# Mutations at the interface between a nanobody and a TcmI family cyclase

The target was a TcmI family type II polyketide cyclase from Umezawaea, or possibly one domain of it: MYRSLLVARFDPKDADVIAKVFAESDRTEMPHLLGASSRTLFRFHDLYLHLIESAVDIGENIGKVRDHPLFQDVNTKLSPYVQPYSPDWRGPRDAMATPFYTWEAR

The starting binder was a nanobody (VHH): QVQLQESGGGLVQPGGSLRLSCAASGFTFSNLDMRWYRQAPGEEREFVAFINRDGSTINYADSVKGRFTISRDNGKNTLYLQMNSLKPEDTAVYFCVAIVGLLSESWGQGTQVTVSS

The predicted pose of the binder on its target:
């Protein structure tokens, strides 16, 4: 099980429109192409927090789907509402938080 | 899709200046946060400068602070990089980059800057 947490800045009043963007994309093959098992979006003040759970490291699959029309479509529709948190962006992993502790119940 | 085209590169002597431009199309430019990157032969791409969509936040790599100025004209859909006091170490292909939806990126083809005596 992999957990990928994306962090960005946004206007929290845009939560509903962002949810609609992902609701539309999640009805397509896009989650399957990425390898996502679940998606949860959180707002915290002006922070956009996006948790993806997956059986595979989605960072590898992002490279494979980079030019896919569905991947381009969801990111194009999302782009007006989110701003990268870090100015030193070199790739998709720079939008992702780094885990530093994990505990799982048996 | 966002289409980006750089221009303004060339050969310049040390201490000289160049102004790079990046023309954007295929998307609303005022919704894009923009970056300049550069890549010297045999090296990894290096961050140069960042400007957010309304120009209120600007950041530079330490190696170019005080010498380079990033700017944008949202009315002309154009990103700029003014490069002053150029050094041989600034020799590279310069790319403008747009980040689309956090996980997608669009890169121009690059423009060559050569600083040589």
């Amino acid at each position: 099980m992999y957990r990928s947490l994306l962090v960005a800045r946004f206007d929290p009043k845009d939560a509903d429109v962002i949810a609609k963007v992902f609701a539309e994309s999640d009805r397509t093959e896009m989650p399957h192409l990425l390898g996502a098992s679940s998606r949860t979006l959180f707002r915290f003040h002006d922070l956009y927090l996006h948790l993806i759970e997956s059986a595979v490291d989605i960072g590898e699959n992002i490279g494979k789907v980079r030019d896919h029309p569905l991947f381009q479509d969801v990111n194009t529709k999302l782009s007006p509402y989110v701003q990268p948190y870090s100015p030193d962006w070199r790739g998709p992993r720079d939008a992702m938080a780094t885990p530093f502790y994990t505990w799982e119940a048996r | 899709q966002v289409q980006l085209q750089e221009s303004g590169g060339g050969l310049v002597q040390p201490g000289g200046s160049l102004r790079l431009s990046c023309a954007a199309s295929g998307f609303t430019f005022s919704n894009l946060d923009m970056r300049w990157y550069r890549q010297a032969p045999g090296e990894e791409r290096e961050f140069v400068a960042f400007i957010n969509r309304d120009g209120s936040t600007i950041n530079y790599a330490d190696s170019v602070k005080g010498r380079f100025t990033i700017s944008r004209d949202n009315g002309k859909n154009t990103l700029y990089l003014q490069m002053n006091s150029l050094k041989p170490e600034d020799t590279a292909v310069y790319f403008c980059v747009a980040i689309v939806g956090l996980l997608s990126e669009s890169w121009g083809q690059g423009t060559q800057v050569t600083v040589s005596s």

The site on the target combined strand residues L6, A8 and Y48, a helical surface including I62, R66, F71, Q72, N75, S79 and P80, and a largely looped stretch from V82 to P92. The binder's CDR3 reached the strands and helices, while its CDR1, CDR2 and framework lay mainly along the stretch from S79 to R90.

Every structure here was computed, and every effect on binding is a model's judgement of the interface, not a measurement. Residues are numbered sequentially along each chain, without an antibody numbering scheme. All mutations were in the binder, and each mutant was built on and compared with the best design so far, called the working design.

## D33E + R53M + V100T

In CDR1, D33 rested against target P84. R53 in CDR2 hydrogen-bonded to the target backbone at S79, P80 and V82, and V100 in CDR3 grazed the helix around target N75. The modelled interface deteriorated sharply, and the mutant could not be placed reliably. Methionine cannot donate arginine's hydrogen bonds, a plausible cause, although the other mutations may have contributed.

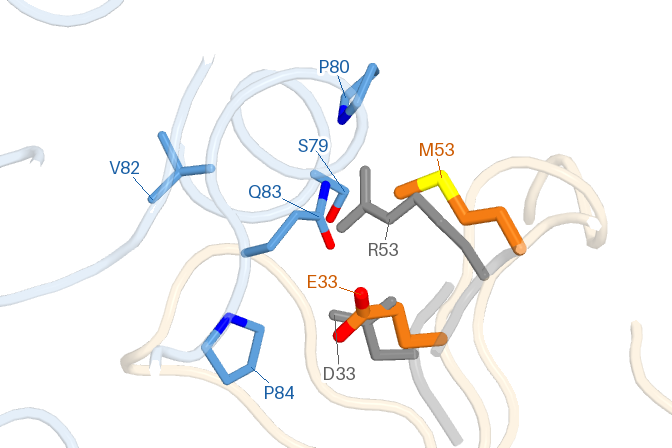
R53M and D33E beside target S79, P80 and V82 to P84, with old side chains gray, new ones orange and target residues blue. These views use one predicted model apiece and draw its polar contacts as dashes; the description keeps to bonds found in a majority of the models.

## I99W + S104N

Within CDR3, I99 touched target P84 and W89, and S104 touched target N75. This pair came out behind in the prediction. W99 added target G91 and P92, and N104 added F71, but binder R35 left target W89, and the backbone of binder G101 and L102 lost its hydrogen bonds to the target. In these surroundings, the larger side chains may have displaced their neighbours.

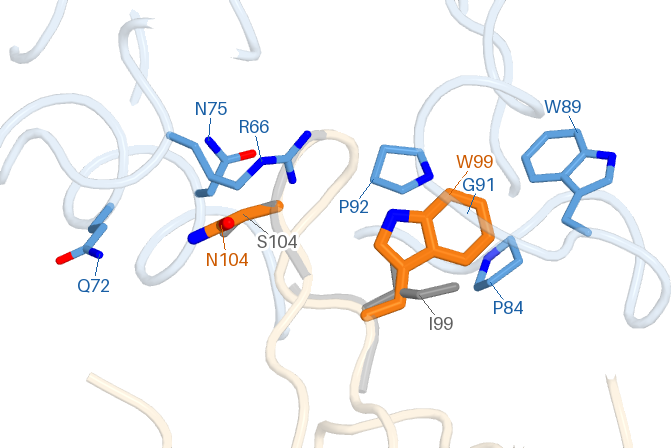
I99W and S104N with target N75, P84, W89, G91 and P92.

## N31L + L102H

N31 in CDR1 lay against target P80. L102 in CDR3 nestled among target L6, A8, Y48 and V82, with its backbone hydrogen-bonded to W89. The modelled interface deteriorated, leaving no dependable pose. Polar histidine probably suited that largely hydrophobic pocket poorly, though N31L was not tested separately.

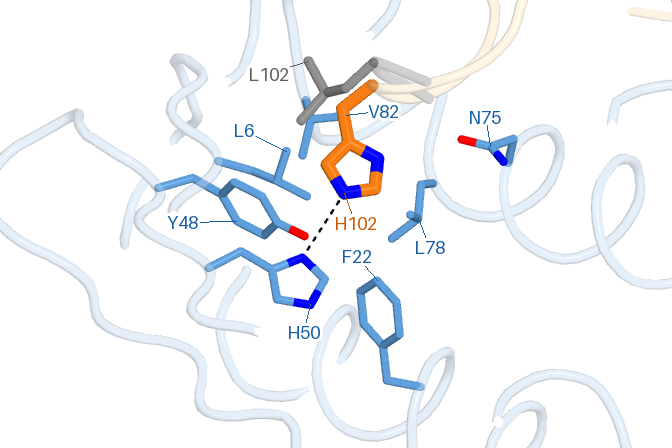
L102H among target L6, Y48, H50, L78 and V82.

## N31I + L32N + L102V

These mutations replaced the same contacts with target P80 and the pocket, along with CDR1's L32, which only brushed target S79. The mutant came out far behind in the prediction, and its placement was uncertain. Shorter valine may have underfilled the pocket, while a polar residue at 32 could have unsettled CDR1.

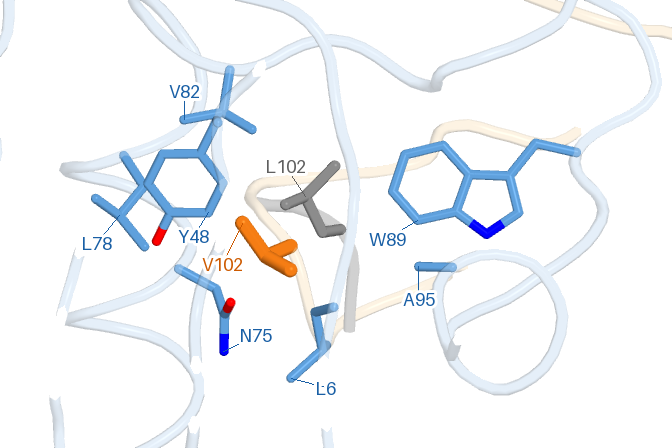
L102V with target L6, Y48, L78, V82 and W89.

## D33N + L103Y

D33 bordered target P84, and L103 in CDR3 occupied a hydrophobic patch formed by target L6, I62, F71 and P92. Here the modelled interface deteriorated. Y103 kept that patch and added target N75, and N33 hydrogen-bonded to the backbone of target V82, which binder R53 released. Binder L102 also exchanged its backbone bond to target W89 for one to N75. The larger ring may have shifted CDR3, so that the new bonds came at the expense of existing ones.

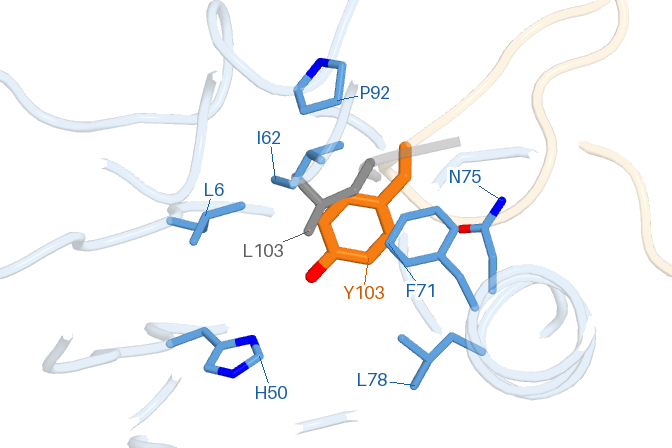
L103Y with target L6, I62, F71, N75 and P92.

## N31I + R35S + S104N

N31 touched target P80, R35 in CDR1 leaned on target W89, and S104 met target N75. The modelled interface improved, and this mutant became the working design. I31 stayed on P80, N104 reached F71 as well as N75, and S35 made no lasting contact. Binder F50 moved from target P87 to W89, and binder N59 gained a hydrogen bond to the W89 backbone. Removing the long arginine may have let CDR2 settle against the target loop, but no mutation could be credited alone.

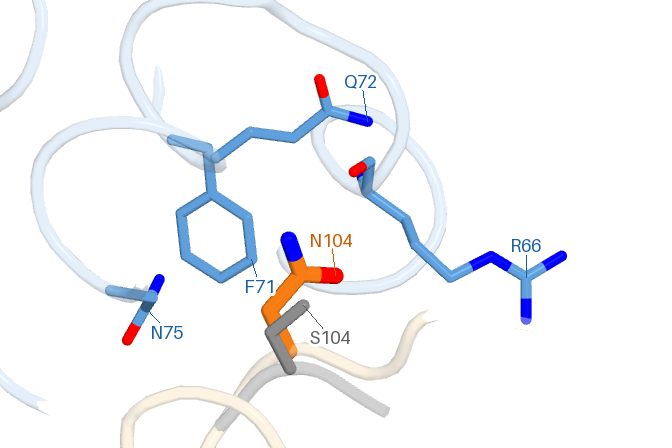
S104N beside target R66, F71, Q72 and N75.

## T57V + G101N

T57 in CDR2 skimmed target P87, while the backbone of G101 in CDR3 hydrogen-bonded to target N75 and S79. In the prediction, the mutant fell far behind and had no trustworthy pose. Glycine permits close approach and unusual backbone angles, so adding a side chain beside the target helix seemed the likelier problem.

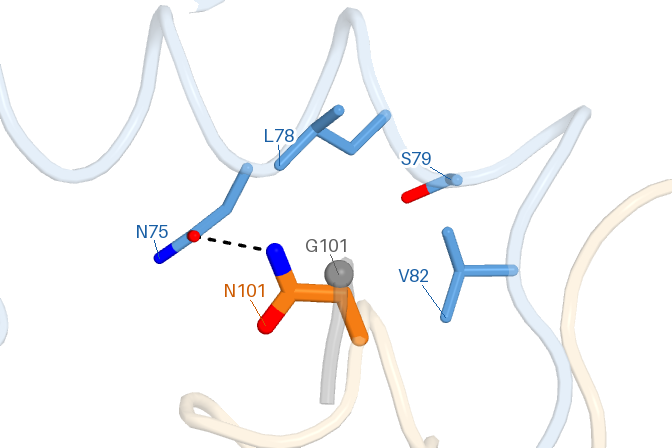
G101N with target N75, L78, S79 and V82.

## D33L + G101R

D33 adjoined target P84, and G101 again lay against the helix at target N75 and S79. The modelled interface deteriorated severely, with no reliable arrangement of the chains. Arginine would need even more room than asparagine, consistent with crowding at 101, although D33L remained a possible contributor.

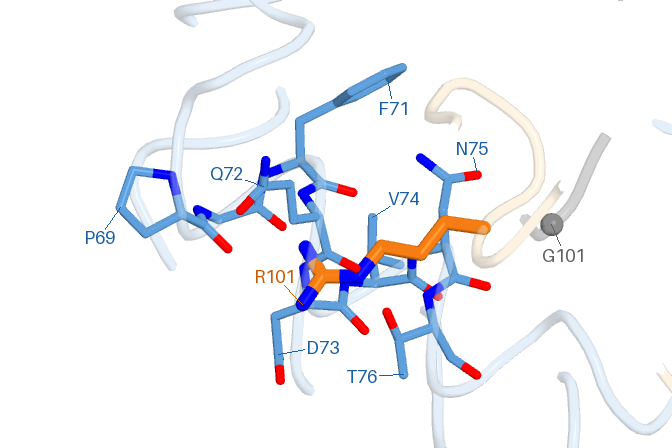
G101R laid onto the working design's pose, with target residues P69 to T76.

## I99W + N104W

In the working design, I99 touched only target W89, and N104 touched target F71 and N75. The double tryptophan mutant came out ahead in the prediction and was carried forward. W99 spread along target W89, R90, G91 and P92. W104 covered target F71, Q72 and N75 and hydrogen-bonded to the R66 backbone. The broad rings plausibly buried enough surface to offset hydrogen bonds lost at binder N59 and G101. I99W had earlier been part of a setback, so context apparently mattered, perhaps the room left by R35S or the different partner at 104.

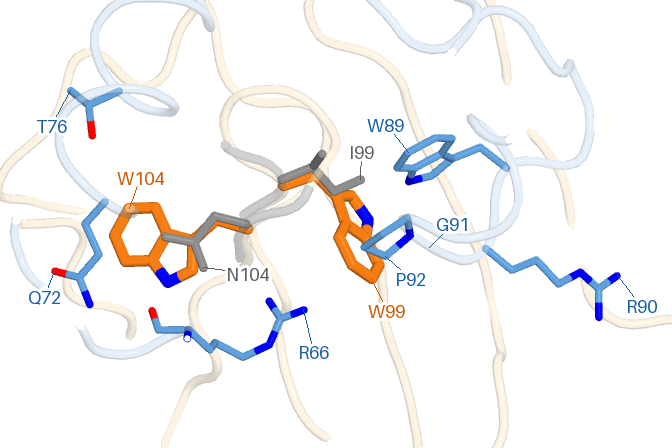
N104W and I99W with target R66, Q72, T76 and W89 to P92.

## F27M + N59D + W99F

F27 in CDR1 contacted target T76, N59 in CDR2 lightly touched target P87, D88 and R90, and W99 lined target W89 to P92. The modelled interface deteriorated markedly. M27 shifted to target Q72, and D59 formed a salt bridge with target R90, but F99 no longer reached R90, and binder E105 lost its salt bridge to target R66. The new charge pair apparently could not compensate for the smaller ring and the other changes.

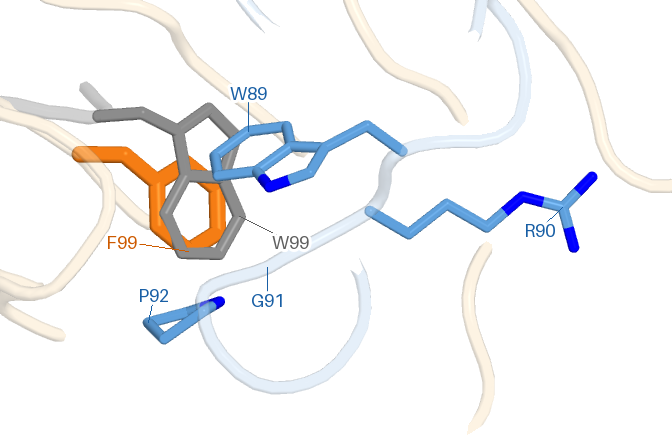
W99F beside target W89, R90, G91 and P92.

## I31R + L103F

I31 sat on target P80, and L103 on target L6, I62 and F71. This combination came out well behind in the prediction. R31 retained P80, and F103 added target P92 and a backbone hydrogen bond to R66, yet binder W104 lost its hold on target R66 and F71. As with tyrosine, a ring at 103 may have gained contacts by disturbing its neighbours, though the charge at 31 could also have mattered.

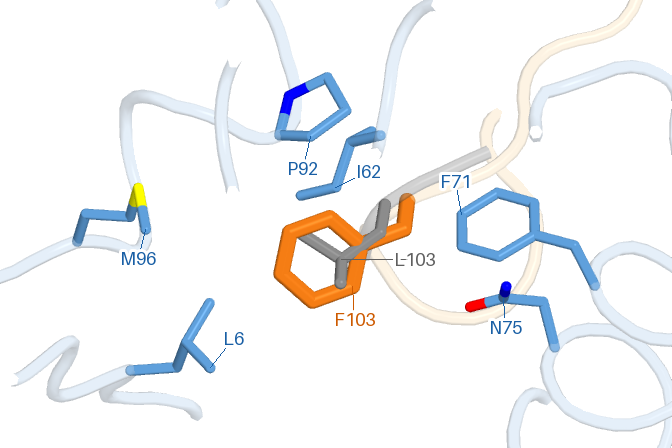
L103F among target L6, I62, F71, N75, P92 and M96.

## R53Y + W99R + W104D

R53 hydrogen-bonded to the target backbone at S79 and V82, W99 covered target W89 to P92, and W104 met target R66, F71, Q72 and N75. A large deterioration of the modelled interface followed. Y53 merely grazed target Q83, R99 turned toward V82 and P84 while keeping W89, and D104 retained only F71 and N75. Losing the arginine's bonds together with both broad rings probably explained the size of the decline.

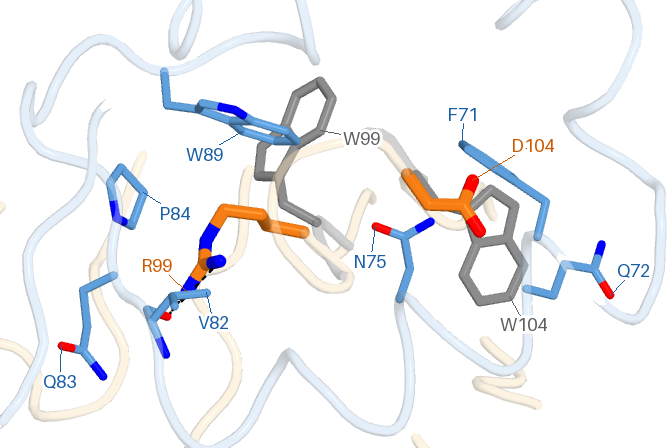
W104D and W99R with target F71, Q72, N75, V82 to P84 and W89.

## F50W + T57N + L103D

In CDR2, F50 lay against target W89 and T57 just reached target P87, while L103 filled the patch at target L6, I62 and F71. The prediction put this mutant far behind. W50 extended to target P84 and P87, and N57 settled against P87, but D103 abandoned the patch and made only a backbone hydrogen bond to target R66. Placing a carboxylate by hydrophobic side chains likely outweighed the added CDR2 contacts.

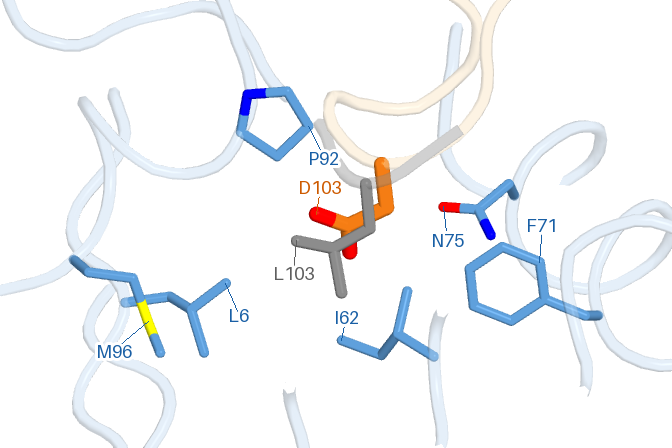
L103D with target L6, I62, F71, P92 and M96.

## I31F + L32I

In CDR1, I31 touched target P80, whereas L32 had no persistent target contact. The modelled interface improved, and the pair entered the working design. F31 spanned target S79 and P80, I32 brushed S79, and binder N59 gained a hydrogen bond to the target backbone at P87. Aromatic rings often stack well on proline, which could explain the gain, although I32 may have helped to position the loop.

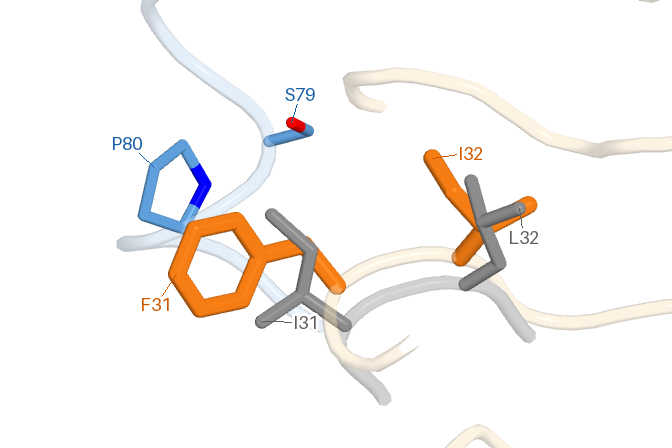
I31F and L32I beside target S79 and P80.

## F31S + W104I

F31 covered target S79 and P80, and W104 covered target F71, Q72 and N75. The mutant came out behind in the prediction. I104 touched the same residues, while S31 kept P80 and made a backbone hydrogen bond to S79. The contacts alone did not explain the decline, though smaller side chains would bury less surface.

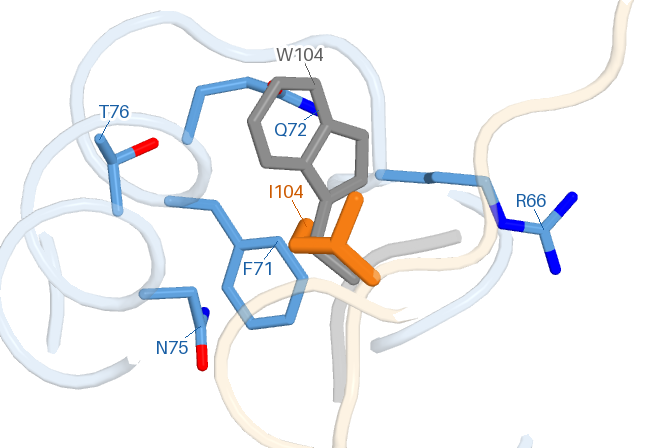
W104I with target R66, F71, Q72, N75 and T76.

## G101R + L103K

G101 now lightly touched target N75, L78, S79 and V82, and L103 remained against target L6, I62 and F71. The modelled interface deteriorated greatly, and no credible pose emerged. Crowding at 101 and a charge in the hydrophobic patch were both plausible causes.

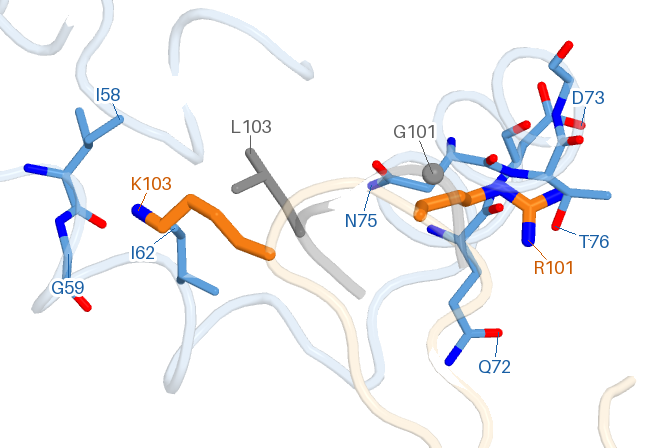
L103K and G101R laid onto the working design's pose, with target I62, Q72, N75 and T76.

## F31I + L102V

F31 lay across target S79 and P80, and L102 contacted target A8, Y48 and V82. This pair came out far behind in the prediction. I31 lost S79, and V102 lost A8. Earlier working designs had accommodated I31, so the large decline pointed more toward valine falling short in the pocket, though the two effects were not separated.

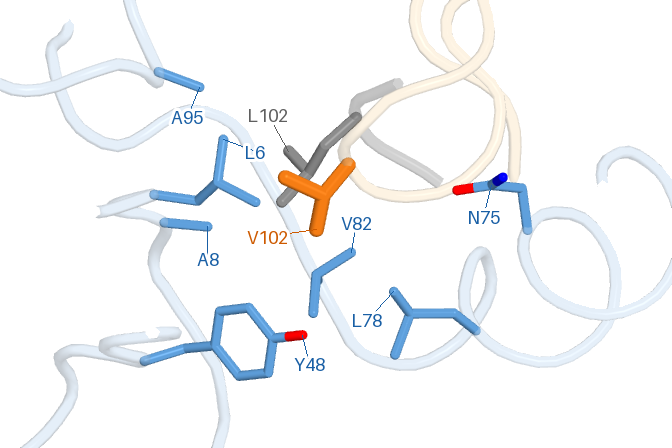
L102V among target L6, A8, Y48, L78 and V82.

## The final design and the target's preferences

The best design overall carried N31F + L32I + R35S + I99W + S104W relative to the start: QVQLQESGGGLVQPGGSLRLSCAASGFTFSFIDMSWYRQAPGEEREFVAFINRDGSTINYADSVKGRFTISRDNGKNTLYLQMNSLKPEDTAVYFCVAWVGLLWESWGQGTQVTVSS

It came out far ahead of the starting nanobody in the prediction, with a confidently modelled interface.

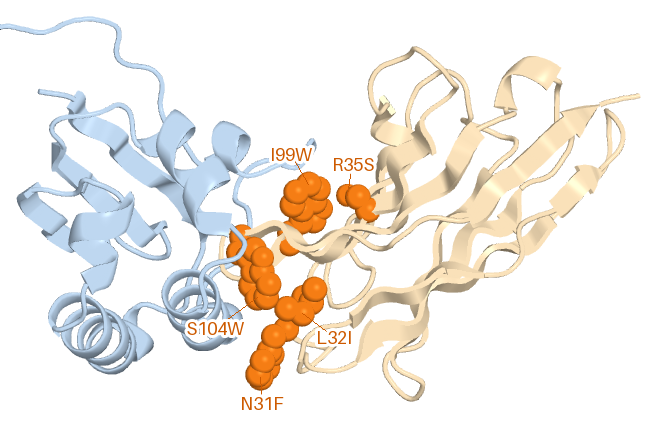
The final complex, with the target pale blue, the binder pale orange and side chains that differ from the start as orange spheres.

The predictions favored a hydrophobic CDR3 at the centre of the interface, with binder L102 reaching target A8, Y48 and V82, and binder L103 against target L6, I62 and F71. Tryptophans flanked these leucines, W99 along the target's W89 to P92 stretch and W104 on the helix at F71, Q72 and N75. Around them, the favored design had an aromatic ring at binder 31 over target P80, a small residue at 35, F50 against target W89, and R53 bonding to the target backbone at S79 and V82. Binder Y37 and N59 added hydrogen bonds to the target loop.

The predictions disfavored mutants that replaced G101 or R53, put a shorter or polar residue at 102, put a charge or ring at 103, or shrank the tryptophans. Because mutations always came in combination, these preferences remained inferences. Overall, the modelled target favored broader coverage at the edges of the site, provided that the central leucines and the glycine beside them stayed in place.